The site on this fibronectin type III domain-containing protein from Nitrosopumilus poses a mixed chemical problem. Its strands and loops expose aliphatic and aromatic side chains beside lysines and amides, so an antibody must cover greasy surface without leaving polar groups unpaired. All structures and binding outcomes here are computed, not measured.

Target: MLFTLVVILNFDDVHAQPLQEVNADVIEFDGTFATVKISWNDNGASYYKVGCVSCMPNLSDTTTENLMVLANVASFADGNALLYVIAYDDADEIISAKQVMVKLK

Starting antibody Fv: VH: QVQLVQSGAEVKKPGASVKVSCKGSGYSFSDGISHWVRQAPGQRLEWIGEIFPLFEIEYYNQKFKGRVTLTVDISASTAYMELSSLRSEDTAVYYCARQGNDDADGDFTLVWGQGTLVTVSS VL: DVVMTQSPLSLPVTPGEPASISCRSSQSLLNSNGKTYVNWYLQKPGQSPQLLIYGTSNRASGVPDRFSGSGSGTDFTLKISRVEAEDVGVYYCMQPNGPGITFGQGTKVEIK

The two are predicted to dock like this:
Amino acid sequence: MLFTLVVILNFDDVHAQPLQEVNADVIEFDGTFATVKISWNDNGASYYKVGCVSCMPNLSDTTTENLMVLANVASFADGNALLYVIAYDDADEIISAKQVMVKLK
Amino acid sequence: QVQLVQSGAEVKKPGASVKVSCKGSGYSFSDGISHWVRQAPGQRLEWIGEIFPLFEIEYYNQKFKGRVTLTVDISASTAYMELSSLRSEDTAVYYCARQGNDDADGDFTLVWGQGTLVTVSS
Amino acid sequence: DVVMTQSPLSLPVTPGEPASISCRSSQSLLNSNGKTYVNWYLQKPGQSPQLLIYGTSNRASGVPDRFSGSGSGTDFTLKISRVEAEDVGVYYCMQPNGPGITFGQGTKVEIK
Repeated sequence: MLFTLVVILNFDDVHAQPLQEVNADVIEFDGTFATVKISWNDNGASYYKVGCVSCMPNLSDTTTENLMVLANVASFADGNALLYVIAYDDADEIISAKQVMVKLK
Repeated sequence: QVQLVQSGAEVKKPGASVKVSCKGSGYSFSDGISHWVRQAPGQRLEWIGEIFPLFEIEYYNQKFKGRVTLTVDISASTAYMELSSLRSEDTAVYYCARQGNDDADGDFTLVWGQGTLVTVSS
Repeated sequence: DVVMTQSPLSLPVTPGEPASISCRSSQSLLNSNGKTYVNWYLQKPGQSPQLLIYGTSNRASGVPDRFSGSGSGTDFTLKISRVEAEDVGVYYCMQPNGPGITFGQGTKVEIK
């Protein structure tokens, strides 16, 4: 395929990509609390906030990596935990956000 | 300074609906959870539900599910609680509260609005 | 759901006396970091609730050091070393461990 020529992208015109491929994998579950690995695509953000809507704020933390392991993840009564990733630029503006539901029970 | 200012007192008849507003200032509205709590005369504080404005995700106390709707207007930094099919036992002070955000030590705090008295009488 | 049970529900005090309020949760609130998250609020007459203690034992900004919180697991305590007249009102424990939040029944502290 011969479409390599236009590859010289003007980086000033490239926006950060949306958060996609947000995955949550349960590593451990003791019947009440889980340890969950959340991972996502590198979308060019300056940093991320990862949190848990079904949990306490102590599971909301920031990272410059594209993954985080959260302990003490709790579910809603229906057995689902709801997690999120928020991507921020270097001016602390939200550029993308994604939620993921994971069944604990 | 974080401030929550609620709409004024309401008097309603049984079967009506009420919509209480809660305007926030001094914080990032969209990435913090808003809660609604009520207190009937002489009763304990009772959690109604929460909404995460950024995702518009709502969770309700089962007692109120089907009668309560939480919404937000992010551009106005305002949360709303609507309670339908009002009964006399819904007479209470209704509070909005904003969940404390992003504490690395895992602290959970609430900043409260001034409350809105809703009186349901025939 | 986590149930929070307070004791006593009514606590008449004389100014200058200590006061102690107990709160018990229906299940452990212990997190993996070894901490528990229980808040204490004071609702003075005619006011919205005000935060006194967060994270079980941390005083909120501007709260006098006569207020202290302690506990872990299922048993939590708020102490007032010397009650003052402005301390009257209803004290609530609250747990924020989702889903949702729950409050204790309240403890009415009043001057006898």

Numbering runs sequentially along each chain. H: and L: mark the heavy and light chains, and unprefixed residues are the target's. Initially, CDR-H2 covers the hydrophobic face around Tyr84 and Ile86, aspartates from CDR-H1 and CDR-H3 engage Lys49, and the light chain reaches Met56 and Asn72.

## Mutant 1

Changing H:aspartate 31 to valine, H:phenylalanine 52 to tyrosine and H:glutamine 99 to phenylalanine is predicted to weaken binding greatly. H:Asp31 hydrogen-bonds to Tyr88, which a valine side chain cannot do. The model cannot place this mutant reliably, so that explanation is an inference from the old contacts.

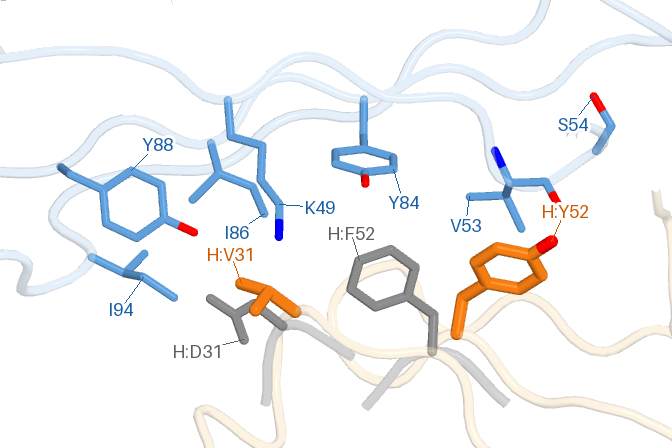
Tyrosine at H:52 and valine at H:31, overlaid on the earlier pose near Tyr84 and Tyr88, with old side chains gray, new ones orange and target residues blue. Throughout, dashed lines are the polar contacts of just the one model drawn; the text goes by what most predictions agree on, which may be fewer bonds.

## Mutant 2

With H:aspartate 31 to tyrosine, H:leucine 54 to asparagine and L:serine 32 to leucine, the antibody comes out far behind in the prediction. No dependable pose emerges, but asparagine plausibly suits Ile86, Ile94 and Ala97 poorly, and L:Leu32 lacks the hydroxyl that bonded to Asn72.

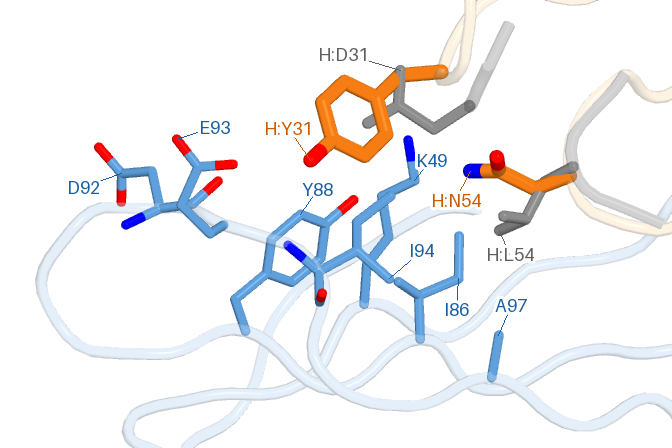
Tyrosine at H:31 and asparagine at H:54, overlaid on the earlier pose near Tyr88 and Ile94.

## Mutant 3

Taking H:glycine 106 to histidine, L:asparagine 97 to phenylalanine and L:proline 99 to aspartate is computed to be strongly unfavorable. The original residues only graze the target's loops and the new placement is uncertain, so contacts do not explain the loss.

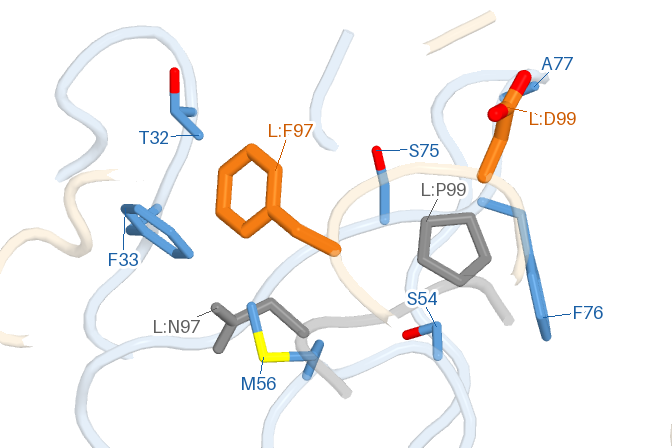
Phenylalanine at L:97 and aspartate at L:99, with Met56 and Ser75.

## Mutant 4

Here the replacements are H:phenylalanine 55 to threonine, H:tyrosine 59 to leucine, L:tyrosine 37 to arginine and L:asparagine 97 to arginine. The mutant is much less likely to bind, by the model, and its pose is unresolved. H:Phe55 spans Tyr84, Ala97, Lys98 and Gln99, a surface threonine is probably too small to cover.

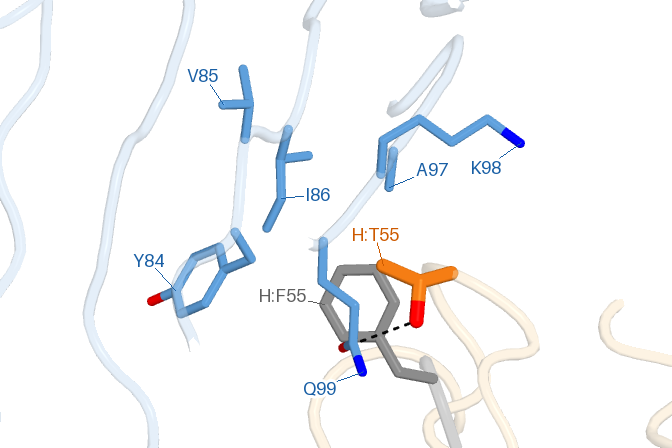
Threonine at H:55, with Tyr84, Ala97 and Gln99.

## Mutant 5

Together, H:glycine 106 to lysine, L:tyrosine 37 to phenylalanine and L:asparagine 97 to phenylalanine are predicted to diminish binding sharply. None of the old residues makes substantial contact, and no clear pose results. CDR-H3 may need glycine's backbone freedom, though this is not isolated.

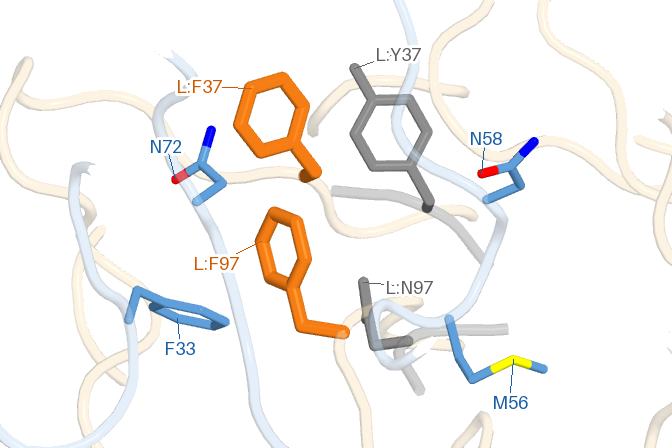
Phenylalanines at L:97 and L:37, with Met56, Asn58 and Asn72.

## Mutant 6

The prediction puts H:phenylalanine 52 to serine, H:glycine 100 to arginine and L:tyrosine 37 to proline far behind as a set. The new contacts are unknown, but serine removes the ring lying against Val53 and Tyr84, and proline could distort CDR-L1.

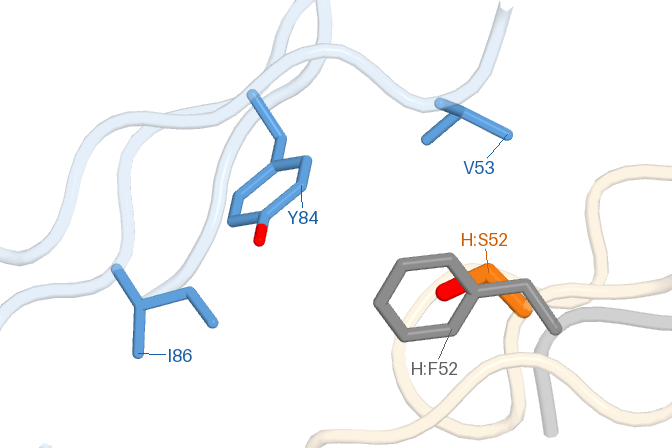
Serine at H:52, with Val53, Tyr84 and Ile86.

## Mutant 7

Changing H:phenylalanine 52 to tyrosine, H:phenylalanine 55 to leucine and H:glycine 100 to alanine is computed to be highly unfavorable. Both phenylalanines meet Tyr84. That such conservative replacements leave no trustworthy pose suggests that shape matters as well as hydrophobicity.

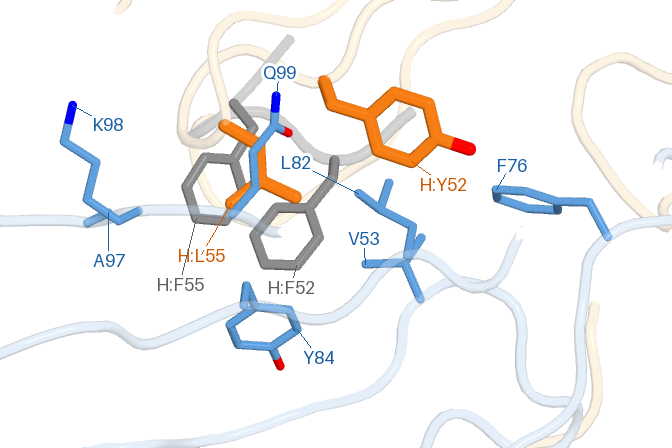
Leucine at H:55 and tyrosine at H:52, with Val53 and Tyr84.

## Mutant 8

This mutant combines H:aspartate 31 to phenylalanine, H:glutamine 99 to serine, H:glycine 106 to threonine and L:asparagine 33 to glutamine, and is predicted to weaken binding. Its placement is uncertain. Of the old residues only H:Asp31 has firm contacts, to Lys49 and Tyr88, making its loss a reasonable suspect.

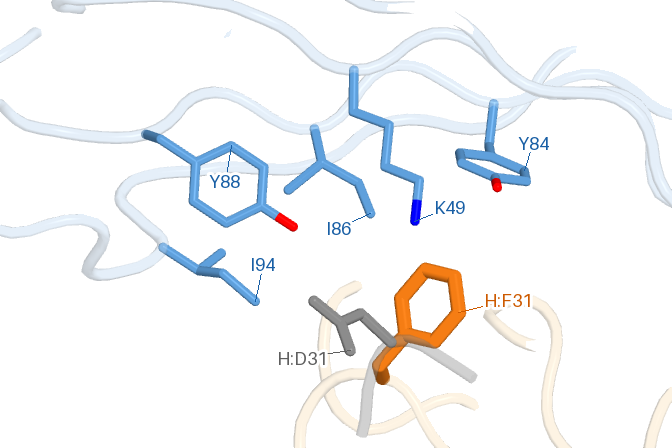
Phenylalanine at H:31, with Lys49 and Tyr88.

## Mutant 9

With H:phenylalanine 55 to valine, H:tyrosine 59 to glycine and H:aspartate 102 to glutamate, binding is far less likely, by the model. No pose is secure. Removing the rings probably uncovers Tyr84 and Phe76, while glutamate keeps the charge but may misalign the salt bridge to Lys49.

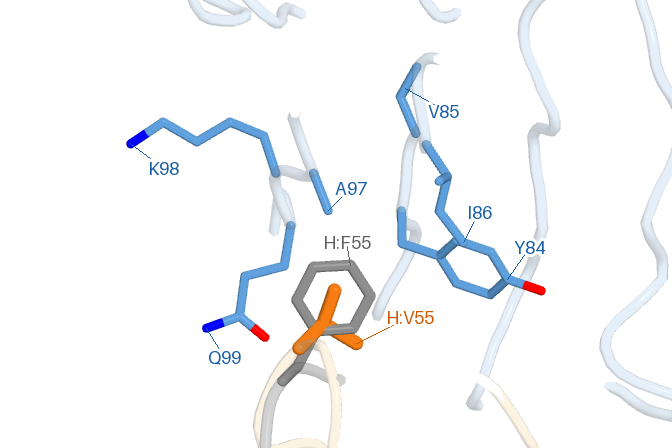
Valine at H:55, with Tyr84, Ala97 and Lys98.

## Mutant 10

Taking H:phenylalanine 52 to isoleucine, H:phenylalanine 108 to proline and L:tyrosine 37 to phenylalanine is predicted to diminish binding greatly. The complex is poorly defined, perhaps because the heavy chain gives up rings that rested on Val53, Tyr84 and Pro57.

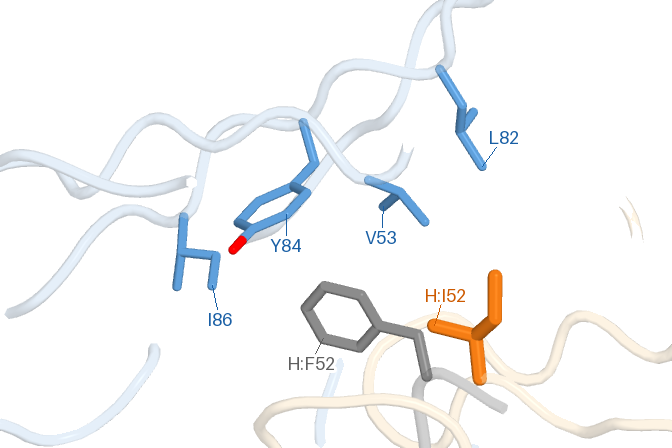
Isoleucine at H:52, with Val53 and Tyr84.

## Mutant 11

The combination of H:phenylalanine 52 to tryptophan, H:aspartate 103 to lysine, L:tyrosine 37 to leucine and L:proline 99 to alanine comes out far behind in the prediction. Only H:Phe52 was closely engaged. Tryptophan might crowd Val53 and Tyr84, but there is no reliable pose to check.

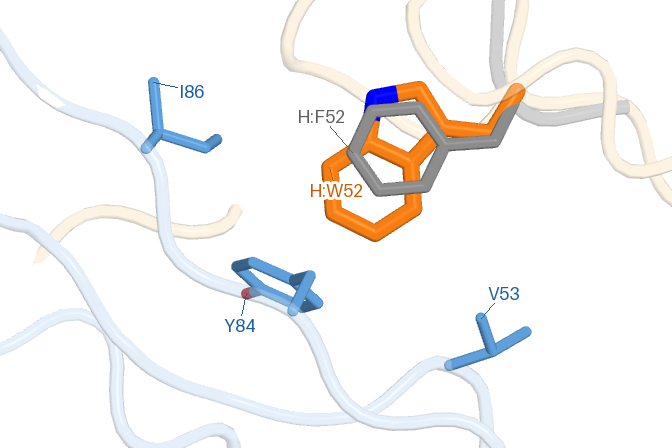
Tryptophan at H:52, with Val53, Tyr84 and Ile86.

## Mutant 12

Changing H:aspartate 31 to tryptophan, H:aspartate 102 to leucine and L:proline 99 to tyrosine is computed to be very unfavorable. The geometry is unresolved, but both acidic partners of Lys49 are gone, probably along with the hydrogen bonds to Tyr88 and Ser60.

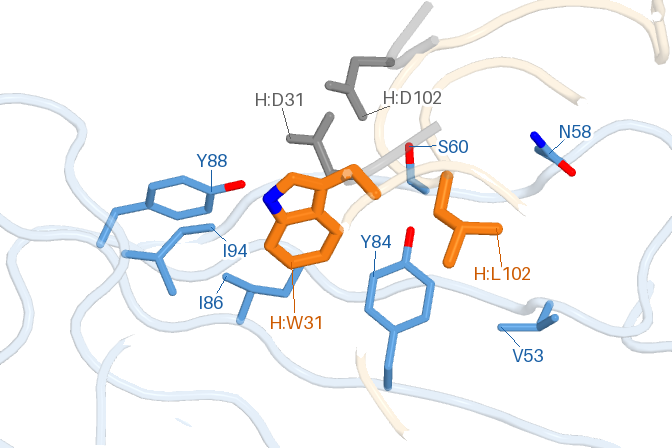
Tryptophan at H:31 and leucine at H:102, with Ser60 and Tyr88.

## Mutant 13

Together, H:serine 30 to methionine, H:phenylalanine 55 to tyrosine and H:tyrosine 59 to tryptophan are predicted to weaken binding severely. The positions facing Tyr84 and Phe76 stay aromatic, yet the model finds no convincing arrangement. The added bulk may not fit.

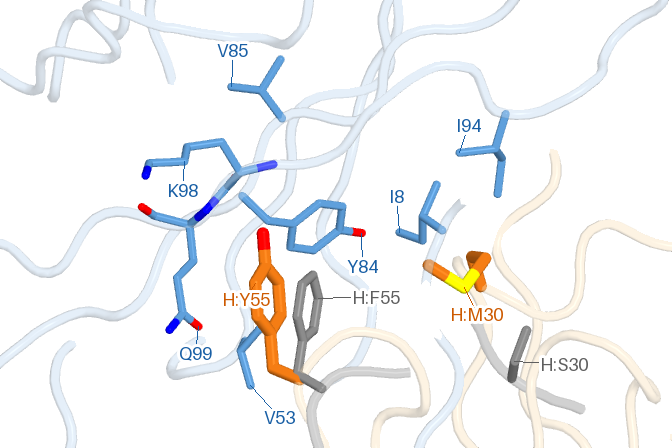
Tyrosine at H:55 and methionine at H:30, with Tyr84 and Ile94.

## Mutant 14

Carrying H:serine 30 to glutamate, H:phenylalanine 55 to tryptophan, H:glycine 106 to phenylalanine and L:tyrosine 37 to alanine, the antibody is less likely to bind, by the model. Its pose is unsettled. Tryptophan may fit poorly where H:Phe55 lay between Tyr84 and Gln99; the other positions had little or no contact.

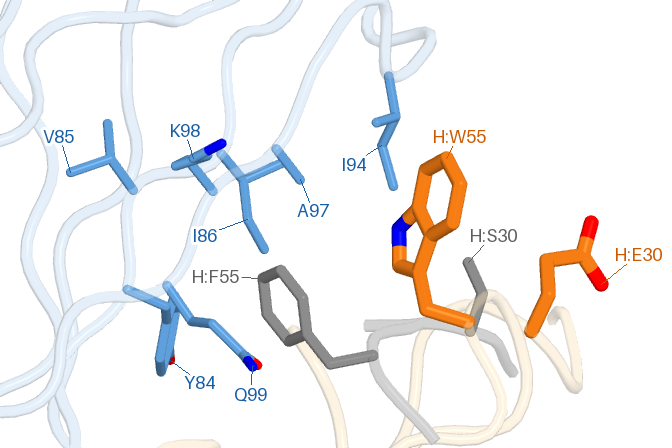
Tryptophan at H:55 and glutamate at H:30, overlaid on the earlier pose near Tyr84 and Ile94.

## Mutant 15

The set of H:aspartate 31 to tyrosine, H:phenylalanine 52 to tryptophan and H:tyrosine 59 to phenylalanine comes out behind in the prediction. The antibody docks differently. H:Tyr31 leaves Lys49 and Tyr88 for Val53, Phe76 and Leu82, with a backbone hydrogen bond to Gln99. H:Trp52 moves to Ala97 through Gln99, and H:Phe59 to Ile94 through Ala97. This fresh packing apparently does not repay the lost arrangement, and the starting antibody remains the best design so far.

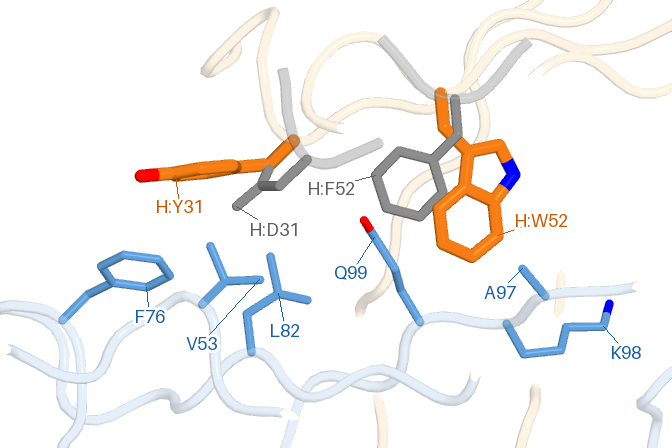
Tyrosine at H:31 and tryptophan at H:52 near Phe76 and Gln99, with the old binder overlaid on the new pose.

## Mutant 16

Changing H:glycine 32 to glutamate, H:isoleucine 33 to phenylalanine and L:asparagine 97 to phenylalanine is predicted to boost binding greatly. In CDR-H1, H:Ile33 only brushed Val53, whereas H:Phe33 lies against Val53 and Asn58. In CDR-L3, L:Phe97 turns a glancing contact with Met56 into close packing, and methionine is a good partner for a ring. H:Glu32 just reaches Lys49.

The pose shifts, so that H:Glu50 and H:Gln99 hydrogen-bond to Asn58, while H:Ile57 takes over Val53 from H:Phe52. Filling loose spots probably helps, but no single replacement can take the credit, and L:Phe97 also appeared in mutants 3 and 5. All three carry forward in the best design so far.

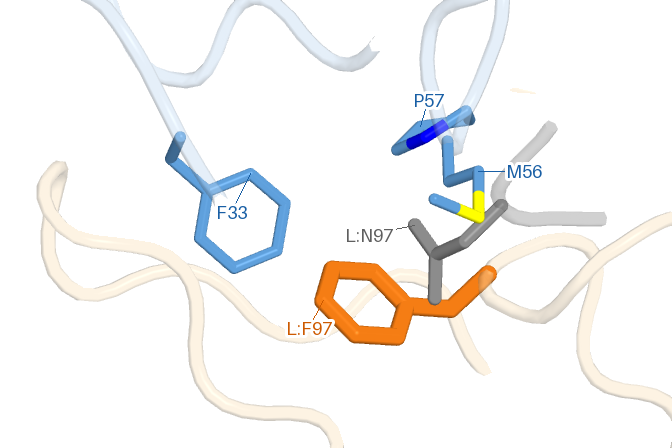
Phenylalanine at L:97, with the target's Phe33, Met56 and Pro57.

## Mutant 17

On that background, H:leucine 54 to isoleucine, L:serine 32 to glycine, L:tyrosine 37 to phenylalanine and L:glycine 98 to alanine are predicted to strengthen binding. After the shift, H:Leu54 met only Ile86, whereas H:Ile54 also reaches Ile94 and Ala97, suggesting that its branching suits this patch. L:Phe37 keeps the contacts with Pro57 and Leu59 that tyrosine had acquired. L:Gly32 holds Asn72 through a backbone hydrogen bond, although L:Asn31 loses its own bond there, and L:Ala98 makes no lasting contact. All four are kept, their separate contributions unknown.

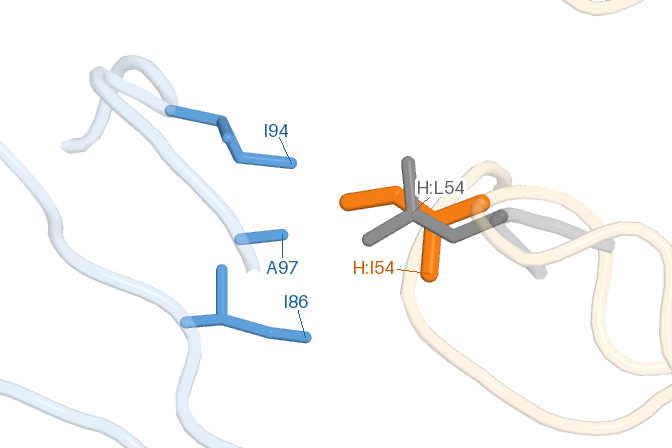
Isoleucine at H:54, with Ile86, Ile94 and Ala97.

## What the predictions favor

Mutant 17 is the best design overall, far ahead of the start in the prediction and with a confidently modelled interface.

Final sequence: VH: QVQLVQSGAEVKKPGASVKVSCKGSGYSFSDEFSHWVRQAPGQRLEWIGEIFPIFEIEYYNQKFKGRVTLTVDISASTAYMELSSLRSEDTAVYYCARQGNDDADGDFTLVWGQGTLVTVSS VL: DVVMTQSPLSLPVTPGEPASISCRSSQSLLNGNGKTFVNWYLQKPGQSPQLLIYGTSNRASGVPDRFSGSGSGTDFTLKISRVEAEDVGVYYCMQPFAPGITFGQGTKVEIK

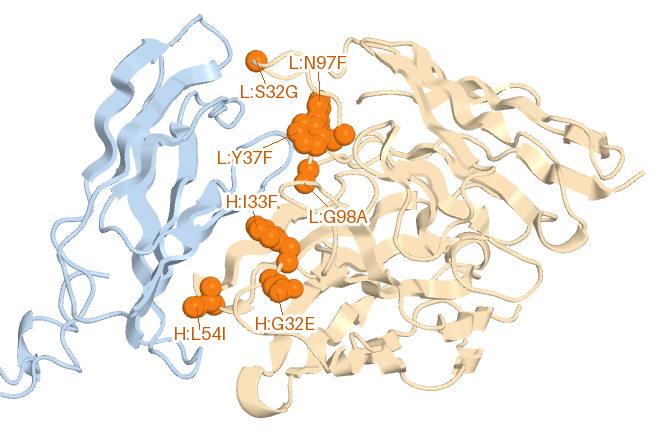
The final complex, with the target pale blue, the binder pale orange and side chains that differ from the start as orange spheres.

The predictions favor a closely fitted hydrophobic CDR-H2, with H:Phe52 and H:Phe55 on Tyr84, branched H:Ile54 on Ile86, Ile94 and Ala97, H:Ile57 on Val53 and H:Tyr59 on Phe76. The target loop from Val53 to Leu59 takes rings, supplied by H:Phe33, H:Phe108, L:Phe37, L:Pro96 and L:Phe97. Polar partners complete the site: acidic H:Asp31 for Lys49 and Tyr88, the H:Gln99 amide for Asn58, and backbone hydrogen bonds between CDR-L1 and Asn72.

They disfavor resizing the CDR-H2 aromatics, making H:54 polar or trading H:Asp31 for a hydrophobic residue, although each was tested only alongside other replacements. The favored pattern keeps those anchors and adds nonpolar surface where contact is loose.